Q: The target is a DUF1840 domain-containing protein from Pseudomonadota: MLVTFRTPAYADIMMFGDIAVQLLKLMGHSGTVPGALLAEDIPEALDRLKKAIAAQPAAVPEQEKKDRDNEEEEEEDKETEPPVSLAHRALPLIELLTAAAAARCDVLWDR

The starting binder is a nanobody: ELQLVESGGGLVQAGGSLTVSCAASGRTSSIRFMGWSRQAPGKERELVAGIFTSGSTIYADTVKGRFTISRDNAKNTLYLQMNSLKPEDTAMYYCAAYVSAKGLEVERYWGQGTQVTVSG

Predicted structure:
Amino acid sequence: MLVTFRTPAYADIMMFGDIAVQLLKLMGHSGTVPGALLAEDIPEALDRLKKAIAAQPAAVPEQEKKDRDNEEEEEEDKETEPPVSLAHRALPLIELLTAAAAARCDVLWDR
Amino acid sequence: ELQLVESGGGLVQAGGSLTVSCAASGRTSSIRFMGWSRQAPGKERELVAGIFTSGSTIYADTVKGRFTISRDNAKNTLYLQMNSLKPEDTAMYYCAAYVSAKGLEVERYWGQGTQVTVSG
Repeated sequence: MLVTFRTPAYADIMMFGDIAVQLLKLMGHSGTVPGALLAEDIPEALDRLKKAIAAQPAAVPEQEKKDRDNEEEEEEDKETEPPVSLAHRALPLIELLTAAAAARCDVLWDR
Repeated sequence: ELQLVESGGGLVQAGGSLTVSCAASGRTSSIRFMGWSRQAPGKERELVAGIFTSGSTIYADTVKGRFTISRDNAKNTLYLQMNSLKPEDTAMYYCAAYVSAKGLEVERYWGQGTQVTVSG
């Protein structure tokens, strides 16, 4: 089941409903769908989400141990193919909420 | 308590236009968002258009450029102007209102719906 977040300030963001509910709960919301986040409440909700995401372990590995001759070419040190952490999945919603906060727009989500 | 009453649905030819309206009564001062959702047979209900108390509007991609939502605050009435109608727009159209509740929550109210049928 997909949940769509909408605001006049940004393109729609779709994600799986279980992920959407987890992110909403990290914001301090009950996680009910559908719902809305009023513009005046967004800065606190966004701050809570960012703090919760920062507390999660990174899924993408850090760089590797190549010799210094090509330090700037540490491309293989990074990632495994599925860096699908909750933090990574949160990035589009963080962008939407940041835009909505800057524009003083409300956010709505539904299925 | 909040009550929502839709009107204006009917049968219209493809390419035609129709306006549906939704009158709100009761706890209207607590409304933060009003919108239209539609449900075609065998499909899930989907948001079509909405308007926040700020005046900002949102639209589903399938109706952008054809539908216009507006509201008359003095009458607490929501309108949806539907132009360039297609058979795919055939659905029951429901008015929704989201009112402030405790904390970050909203409480959702629905009307009974008004049928829009577009014949091609």

How does it sit, numbering each chain sequentially rather than by an antibody scheme?

A: All structures and binding outcomes here are computer predictions, not measurements. The binder's Phe33 in CDR1, Phe52 and Ile58 in CDR2, and Tyr98 in CDR3 gather around target Leu108, while binder Arg32 rests on target Leu38. Further along CDR3, Leu104 lies against target His29, Leu37 and Asp41, and binder Glu105 hydrogen-bonds to target Ser30.

Q: What is your verdict on swapping the binder's phenylalanine 33 to lysine and isoleucine 58 to leucine?

A: Unfavourable; predicted binding goes down. Both original residues touch target Leu108, and the isoleucine also meets target Arg6, Thr7 and Pro8. The variant cannot be placed reliably. A charge beside leucine or altered branching could be responsible.

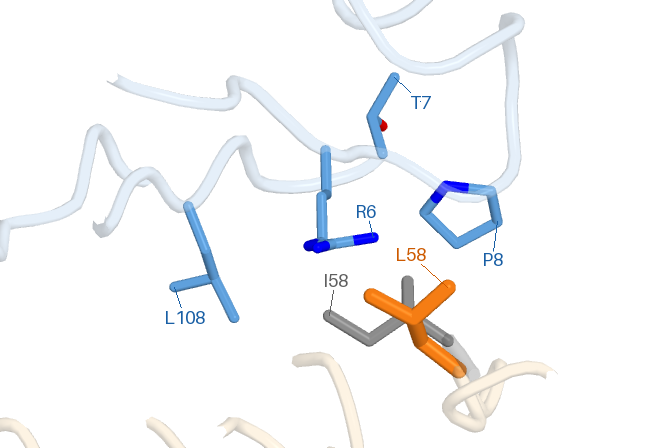
Isoleucine 58 to leucine, with the old side chain gray, the new one orange, and target Arg6, Thr7, Pro8 and Leu108 blue. Only one of the repeated predictions is pictured each time, with dashes for its possible hydrogen bonds; some don't hold up in repeat predictions, and the text doesn't count them.

Q: Before I order glycine 103 to arginine, does it hurt binding?

A: No, it is predicted to be essentially neutral. Glycine has no lasting contact, and arginine only grazes target Asp41 and Glu44. Binder Tyr98 and Arg108 gain polar bonds to target Asp110, but the start remains the running best.

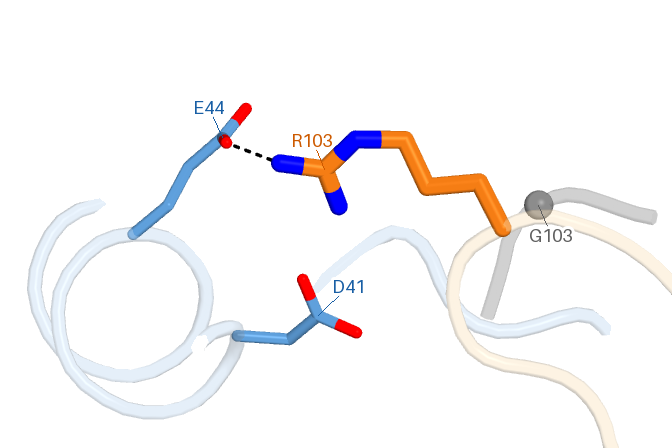
Glycine 103 to arginine, with target Asp41 and Glu44.

Q: Do serine 56 to leucine and glutamate 105 to lysine make the binder stickier?

A: No, far less sticky in the model, with no dependable pose. The serine only brushes target Pro8 and Cys105, whereas the glutamate bonds to target Ser30, including its backbone. Lysine cannot accept hydrogen bonds, which may matter, though neither swap is isolated.

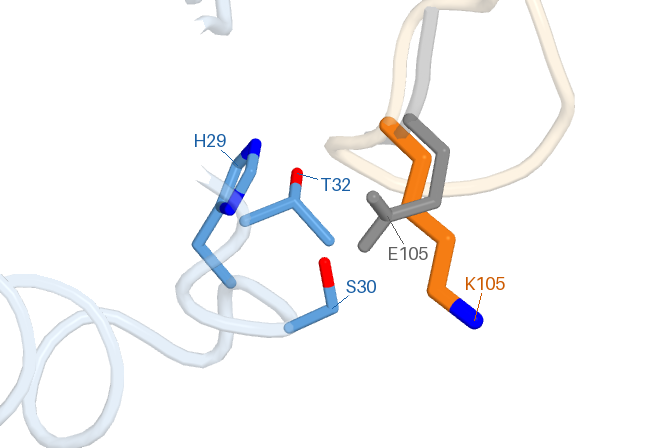
Glutamate 105 to lysine, with target His29, Ser30 and Thr32.

Q: Is phenylalanine 52 to arginine with leucine 104 to glutamine harmful or helpful?

A: Very harmful, by prediction. The phenylalanine lies against target Asp106 and Leu108, the leucine against target His29, Leu37 and Asp41. The new contacts are uncertain, but making both side chains polar plausibly costs hydrophobic packing.

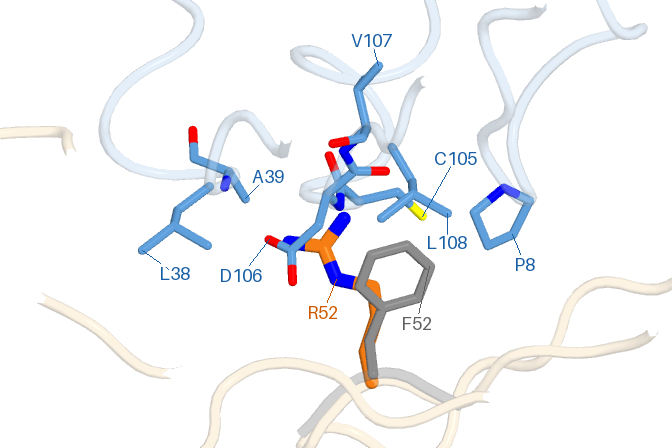
Phenylalanine 52 to arginine, overlaid on the earlier pose, with target Pro8, Asp106 and Leu108.

Q: What is the expected outcome of phenylalanine 33 to tyrosine with tyrosine 98 to tryptophan?

A: Probably unchanged binding. Both new rings still meet target Leu108, and position 98 trades target Pro34 for Ala36. Binder Arg32 gains a salt bridge to target Asp106, while binder Ile58 leaves target Arg6 and Thr7. Gains and losses may cancel, and neither swap is kept.

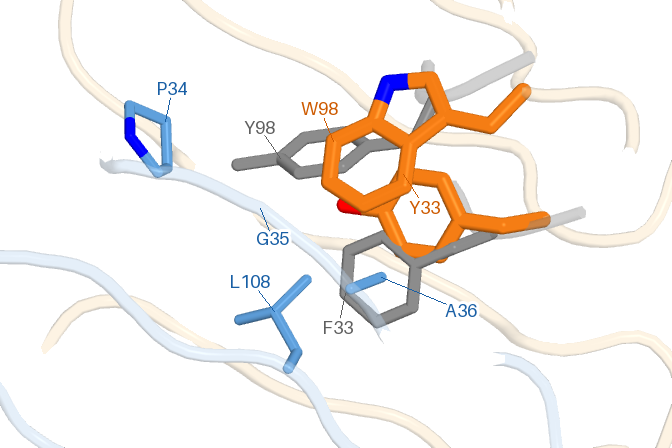
Tyrosine 98 to tryptophan and phenylalanine 33 to tyrosine, with target Pro34, Gly35, Ala36 and Leu108.

Q: How would you judge glutamate 105 to tryptophan?

A: Unfavourable; predicted binding falls sharply, and no clear pose emerges. A bulky indole presumably cannot replace the carboxylate as a hydrogen-bond acceptor for target Ser30.

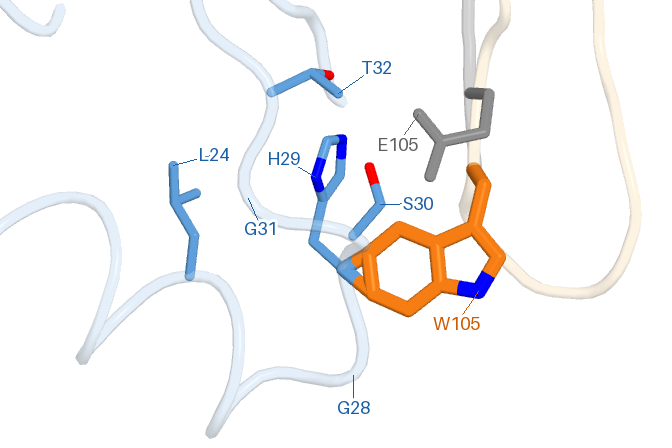
Glutamate 105 to tryptophan, with target His29, Ser30 and Thr32.

Q: Would ordering arginine 32 to tyrosine with tyrosine 98 to tryptophan cost me binding?

A: Yes, predicted binding suffers. Originally the arginine touches target Leu38, and the tyrosine covers target Pro34, Gly35 and Leu108. Without a trustworthy new pose, this step cannot apportion the loss.

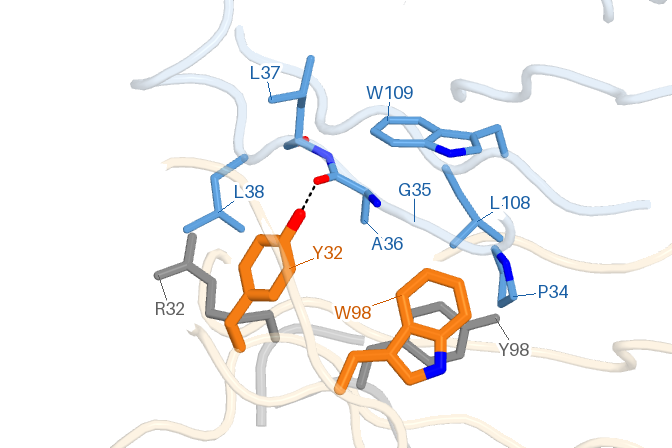
Tyrosine 98 to tryptophan and arginine 32 to tyrosine, with target Pro34, Gly35, Leu38 and Leu108.

Q: Does arginine 32 to tryptophan make it stickier?

A: No, it is modelled as less sticky, and its placement is unclear. Arginine can lay its flexible chain on target Leu38 and offer a charge to nearby acidic residues, a combination a rigid ring probably cannot match.

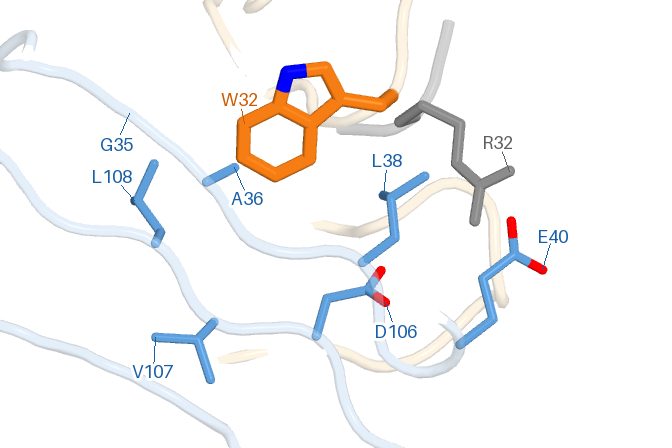
Arginine 32 to tryptophan, with target Leu38, Glu40 and Asp106.

Q: Does phenylalanine 33 to serine harm or help the complex?

A: Neither; the prediction is roughly neutral. Where the ring rests on target Leu108, serine only skims it and target Asp106. Binder Leu47 gains a backbone hydrogen bond to target Asp110, perhaps compensating. The ring seems dispensable, but the swap is not kept.

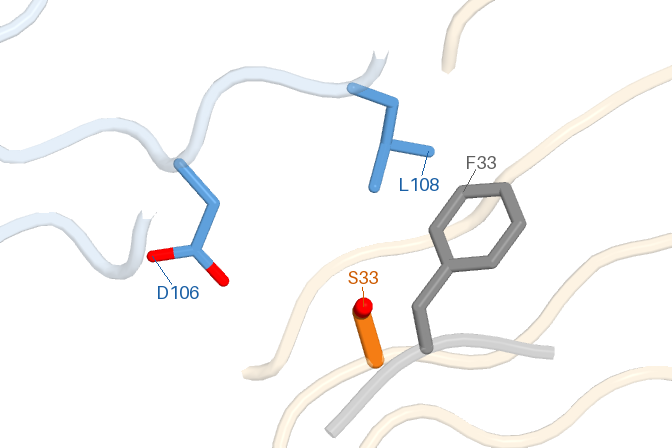
Phenylalanine 33 to serine, with target Asp106 and Leu108.

Q: What should I expect from tyrosine 98 to tryptophan alone?

A: Probably unchanged binding. Tryptophan keeps target Pro34, Gly35 and Leu108 and adds Ala36, while binder Ile58 loses target Arg6 and Thr7. The larger ring appears to fit without benefit, so tyrosine stays.

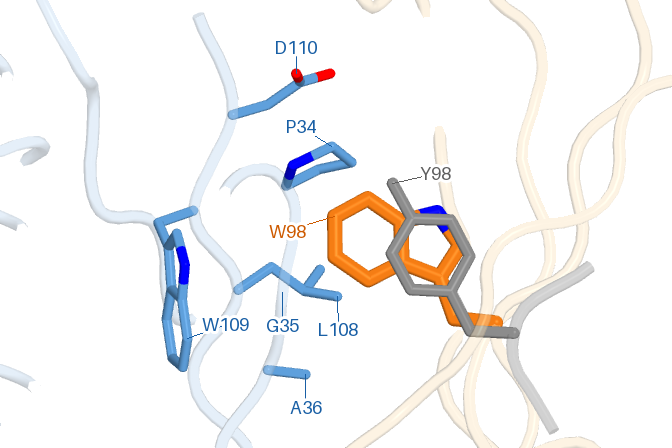
Tyrosine 98 to tryptophan, with target Pro34, Gly35, Ala36 and Leu108.

Q: What is the verdict on phenylalanine 33 to tyrosine with serine 100 to methionine?

A: Unfavourable; computed binding drops. The phenylalanine touches target Leu108, the serine has no stable partner, and the variant has no reliable pose. Tyr33 is tolerated in an earlier pairing, so suspicion falls on methionine, but the contacts offer no explanation.

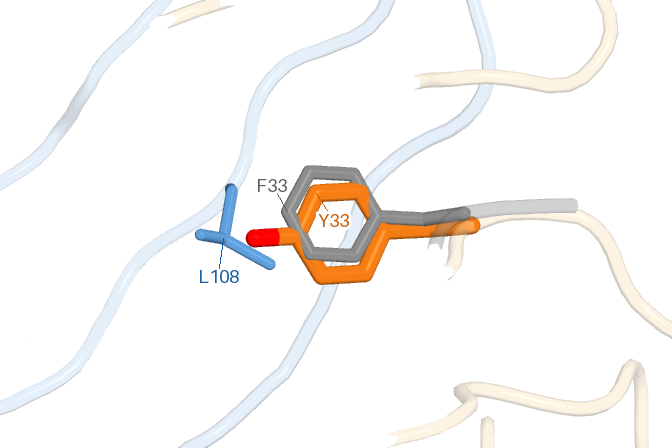
Phenylalanine 33 to tyrosine, with target Leu108.

Q: Before glutamate 105 to glutamine goes on the order sheet, does it hurt?

A: Yes, predicted binding suffers, and the pose becomes uncertain. Glutamine has nearly the same shape and can still hydrogen-bond, which suggests that the site around target Ser30 prefers a negatively charged acceptor.

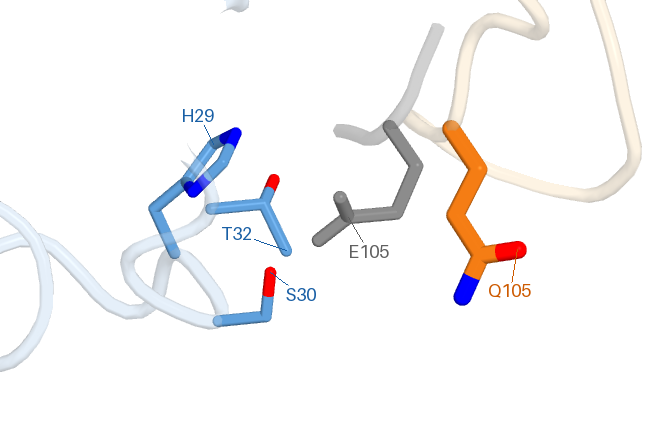
Glutamate 105 to glutamine, overlaid on the earlier pose, with target His29, Ser30 and Thr32.

Q: Is the binder stickier with arginine 32 to tyrosine alone?

A: No, far less sticky, by prediction. Arginine's contact with target Leu38 gives way to an unresolved pose. As with tryptophan, lost charge or flexibility may be the cause. The start is still the running best.

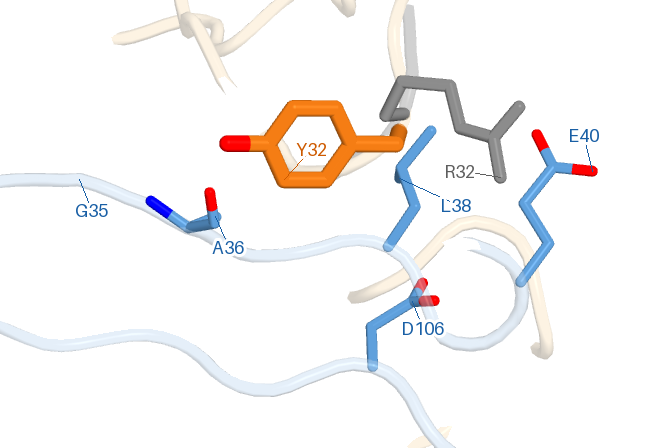
Arginine 32 to tyrosine, with target Leu38, Glu40 and Asp106.

Q: Is valine 99 to threonine harmful or helpful?

A: Very helpful in the model, and this becomes the running best. Neither residue steadily touches the target, so the effect is presumably indirect, perhaps through the shape of CDR3. Binder Arg32 gains a salt bridge to target Asp106, binder Leu104 reaches target Gly28, and binder Tyr98 moves from target Pro34 to Ala36. Binder Ile58 loses target Thr7 and Pro8.

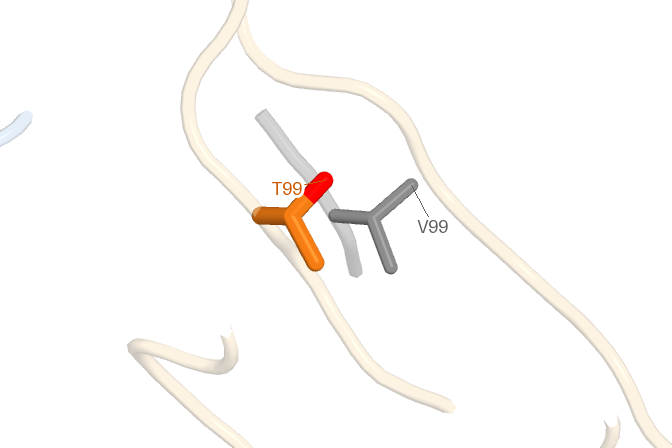
Valine 99 to threonine, with no target residue close enough to draw.

Q: On that background, what is expected of leucine 104 to histidine?

A: Probably greatly diminished binding. Leucine now spans target Gly28, His29, Asp41 and Ala45, whereas histidine meets only Asp41, with a hydrogen bond. That bond seems a poor exchange for broad nonpolar packing, and leucine stays.

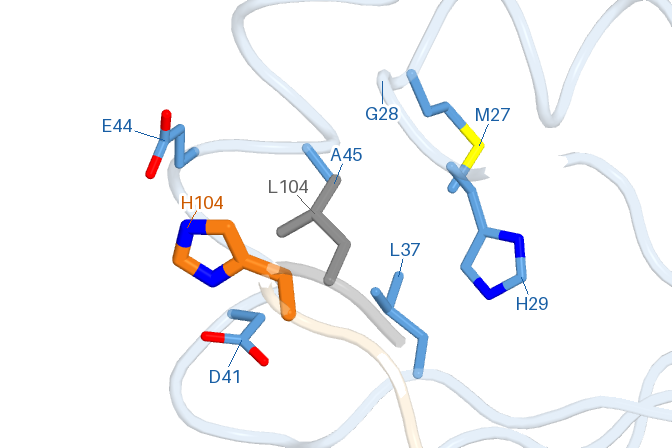
Leucine 104 to histidine, with target Gly28, His29, Asp41 and Ala45.

Q: What verdict would you give phenylalanine 52 to valine with serine 56 to alanine?

A: Favourable; predicted binding goes up, and both join the running best. Valine keeps target Pro8 and Asp106 but gives up Leu108, while alanine touches Pro8 as serine does. Binder Phe33 gains target Leu38 and Asp106, and binder Thr53 makes a backbone hydrogen bond to that aspartate, although binder Arg32 loses its bridge there. Smaller side chains may let their neighbours settle closer, but neither swap can be credited separately.

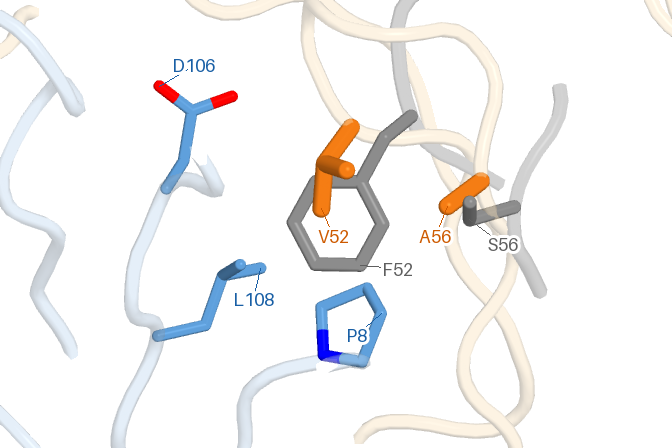
Phenylalanine 52 to valine and serine 56 to alanine, with target Pro8, Asp106 and Leu108.

Q: If I order isoleucine 58 to valine with tyrosine 98 to glutamate, does binding suffer?

A: Yes, severely, in the prediction, and the pose shifts. Position 58 moves from target Thr7 and Pro8 to Leu108. Position 98 abandons target Ala36 and Leu108 for a hydrogen bond to target Thr32. A carboxylate likely suits that nonpolar patch poorly, though valine may contribute.

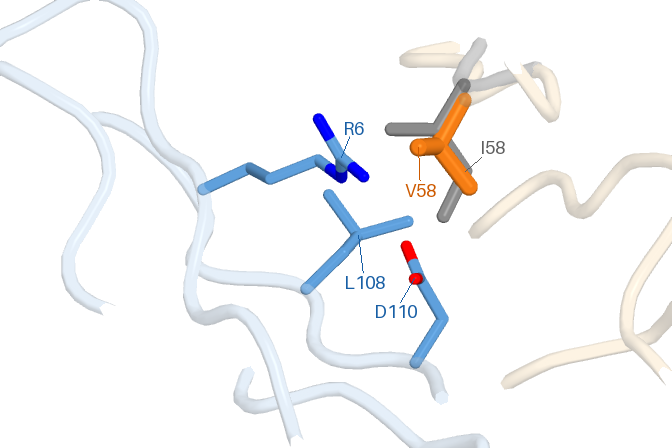
Isoleucine 58 to valine, the old binder overlaid on the new pose, with target Arg6, Leu108 and Asp110.

Q: Do isoleucine 58 to glutamine and valine 106 to isoleucine make it stickier?

A: No, the model finds it far less sticky, with no settled pose. The original isoleucine lies on target Thr7 and Pro8, the valine on target Ala36 and Leu38. Added polarity or added bulk could spoil those fits, and the running best stands.

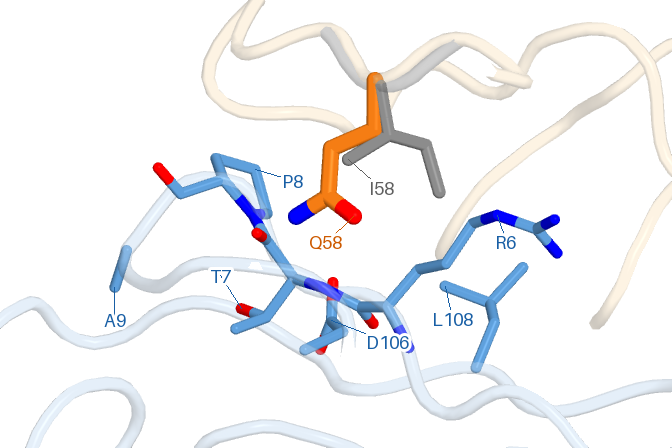
Isoleucine 58 to glutamine, overlaid on the earlier pose, with target Arg6, Thr7, Pro8 and Leu108.

Q: Is serine 100 to arginine with arginine 108 to phenylalanine harmful or helpful?

A: Helpful, by prediction, and both are kept. Serine scarcely reaches target Leu38, but the new arginine lies along target Leu38 and Glu40 and forms salt bridges with Glu40 and Asp41. Phenylalanine retains the old contact with target Pro34 and adds Gly35. Charge pairing and a ring against proline could both contribute.

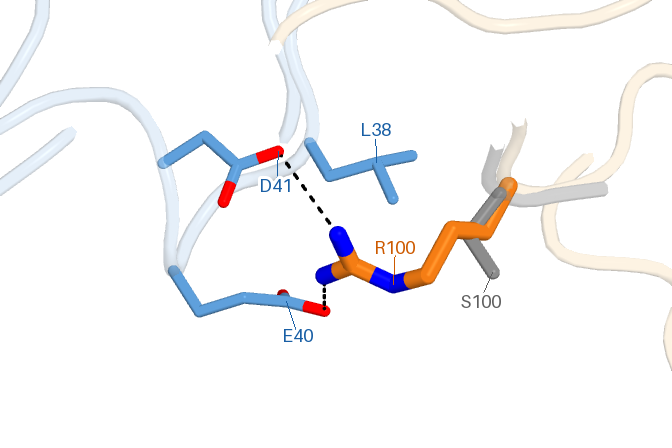
Serine 100 to arginine, with target Leu38, Glu40 and Asp41.

Q: Which design ranks highest overall?

A: The one carrying Val52, Ala56, Thr99, Arg100 and Phe108. It is predicted to bind far better than the start, with a confidently modelled interface: ELQLVESGGGLVQAGGSLTVSCAASGRTSSIRFMGWSRQAPGKERELVAGIVTSGATIYADTVKGRFTISRDNAKNTLYLQMNSLKPEDTAMYYCAAYTRAKGLEVEFYWGQGTQVTVSG

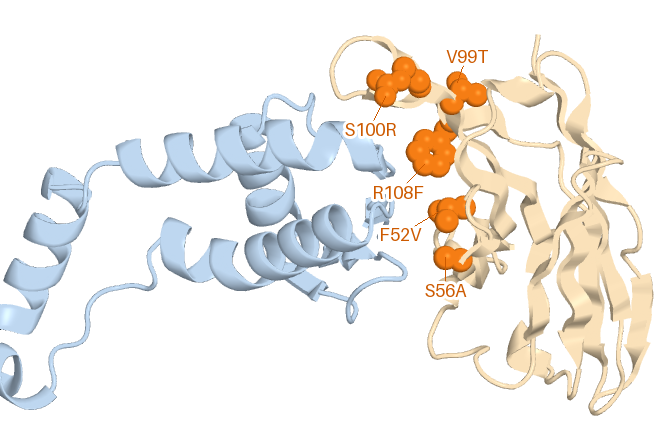
The final complex, with the target pale blue, the binder pale orange and the side chains that differ from the start as orange spheres.

Q: What does this target want from a binder?

A: The predictions favour glutamate at binder position 105, bonding to target His29 and Ser30, and arginine at 32, lying on target Leu38 and pairing with Glu40 and Asp106. They also favour nonpolar packing: binder Leu104 against target Gly28, Asp41 and Ala45, binder Ile58 by target Pro8 and Leu108, and binder Val106 and an aromatic residue at 98 near target Ala36 and Leu38. The case for Ile58 and Val106 rests on paired swaps.

Binder Thr99 gives a large predicted gain without steady target contact. Small side chains at 52 and 56 are favoured as a pair, as are arginine at 100, facing target Glu40 and Asp41, and phenylalanine at 108, over target Pro34.

The predictions argue against aromatic rings at binder position 32, polar residues at 104, losing the carboxylate at 105 and, less certainly, an acid at 98.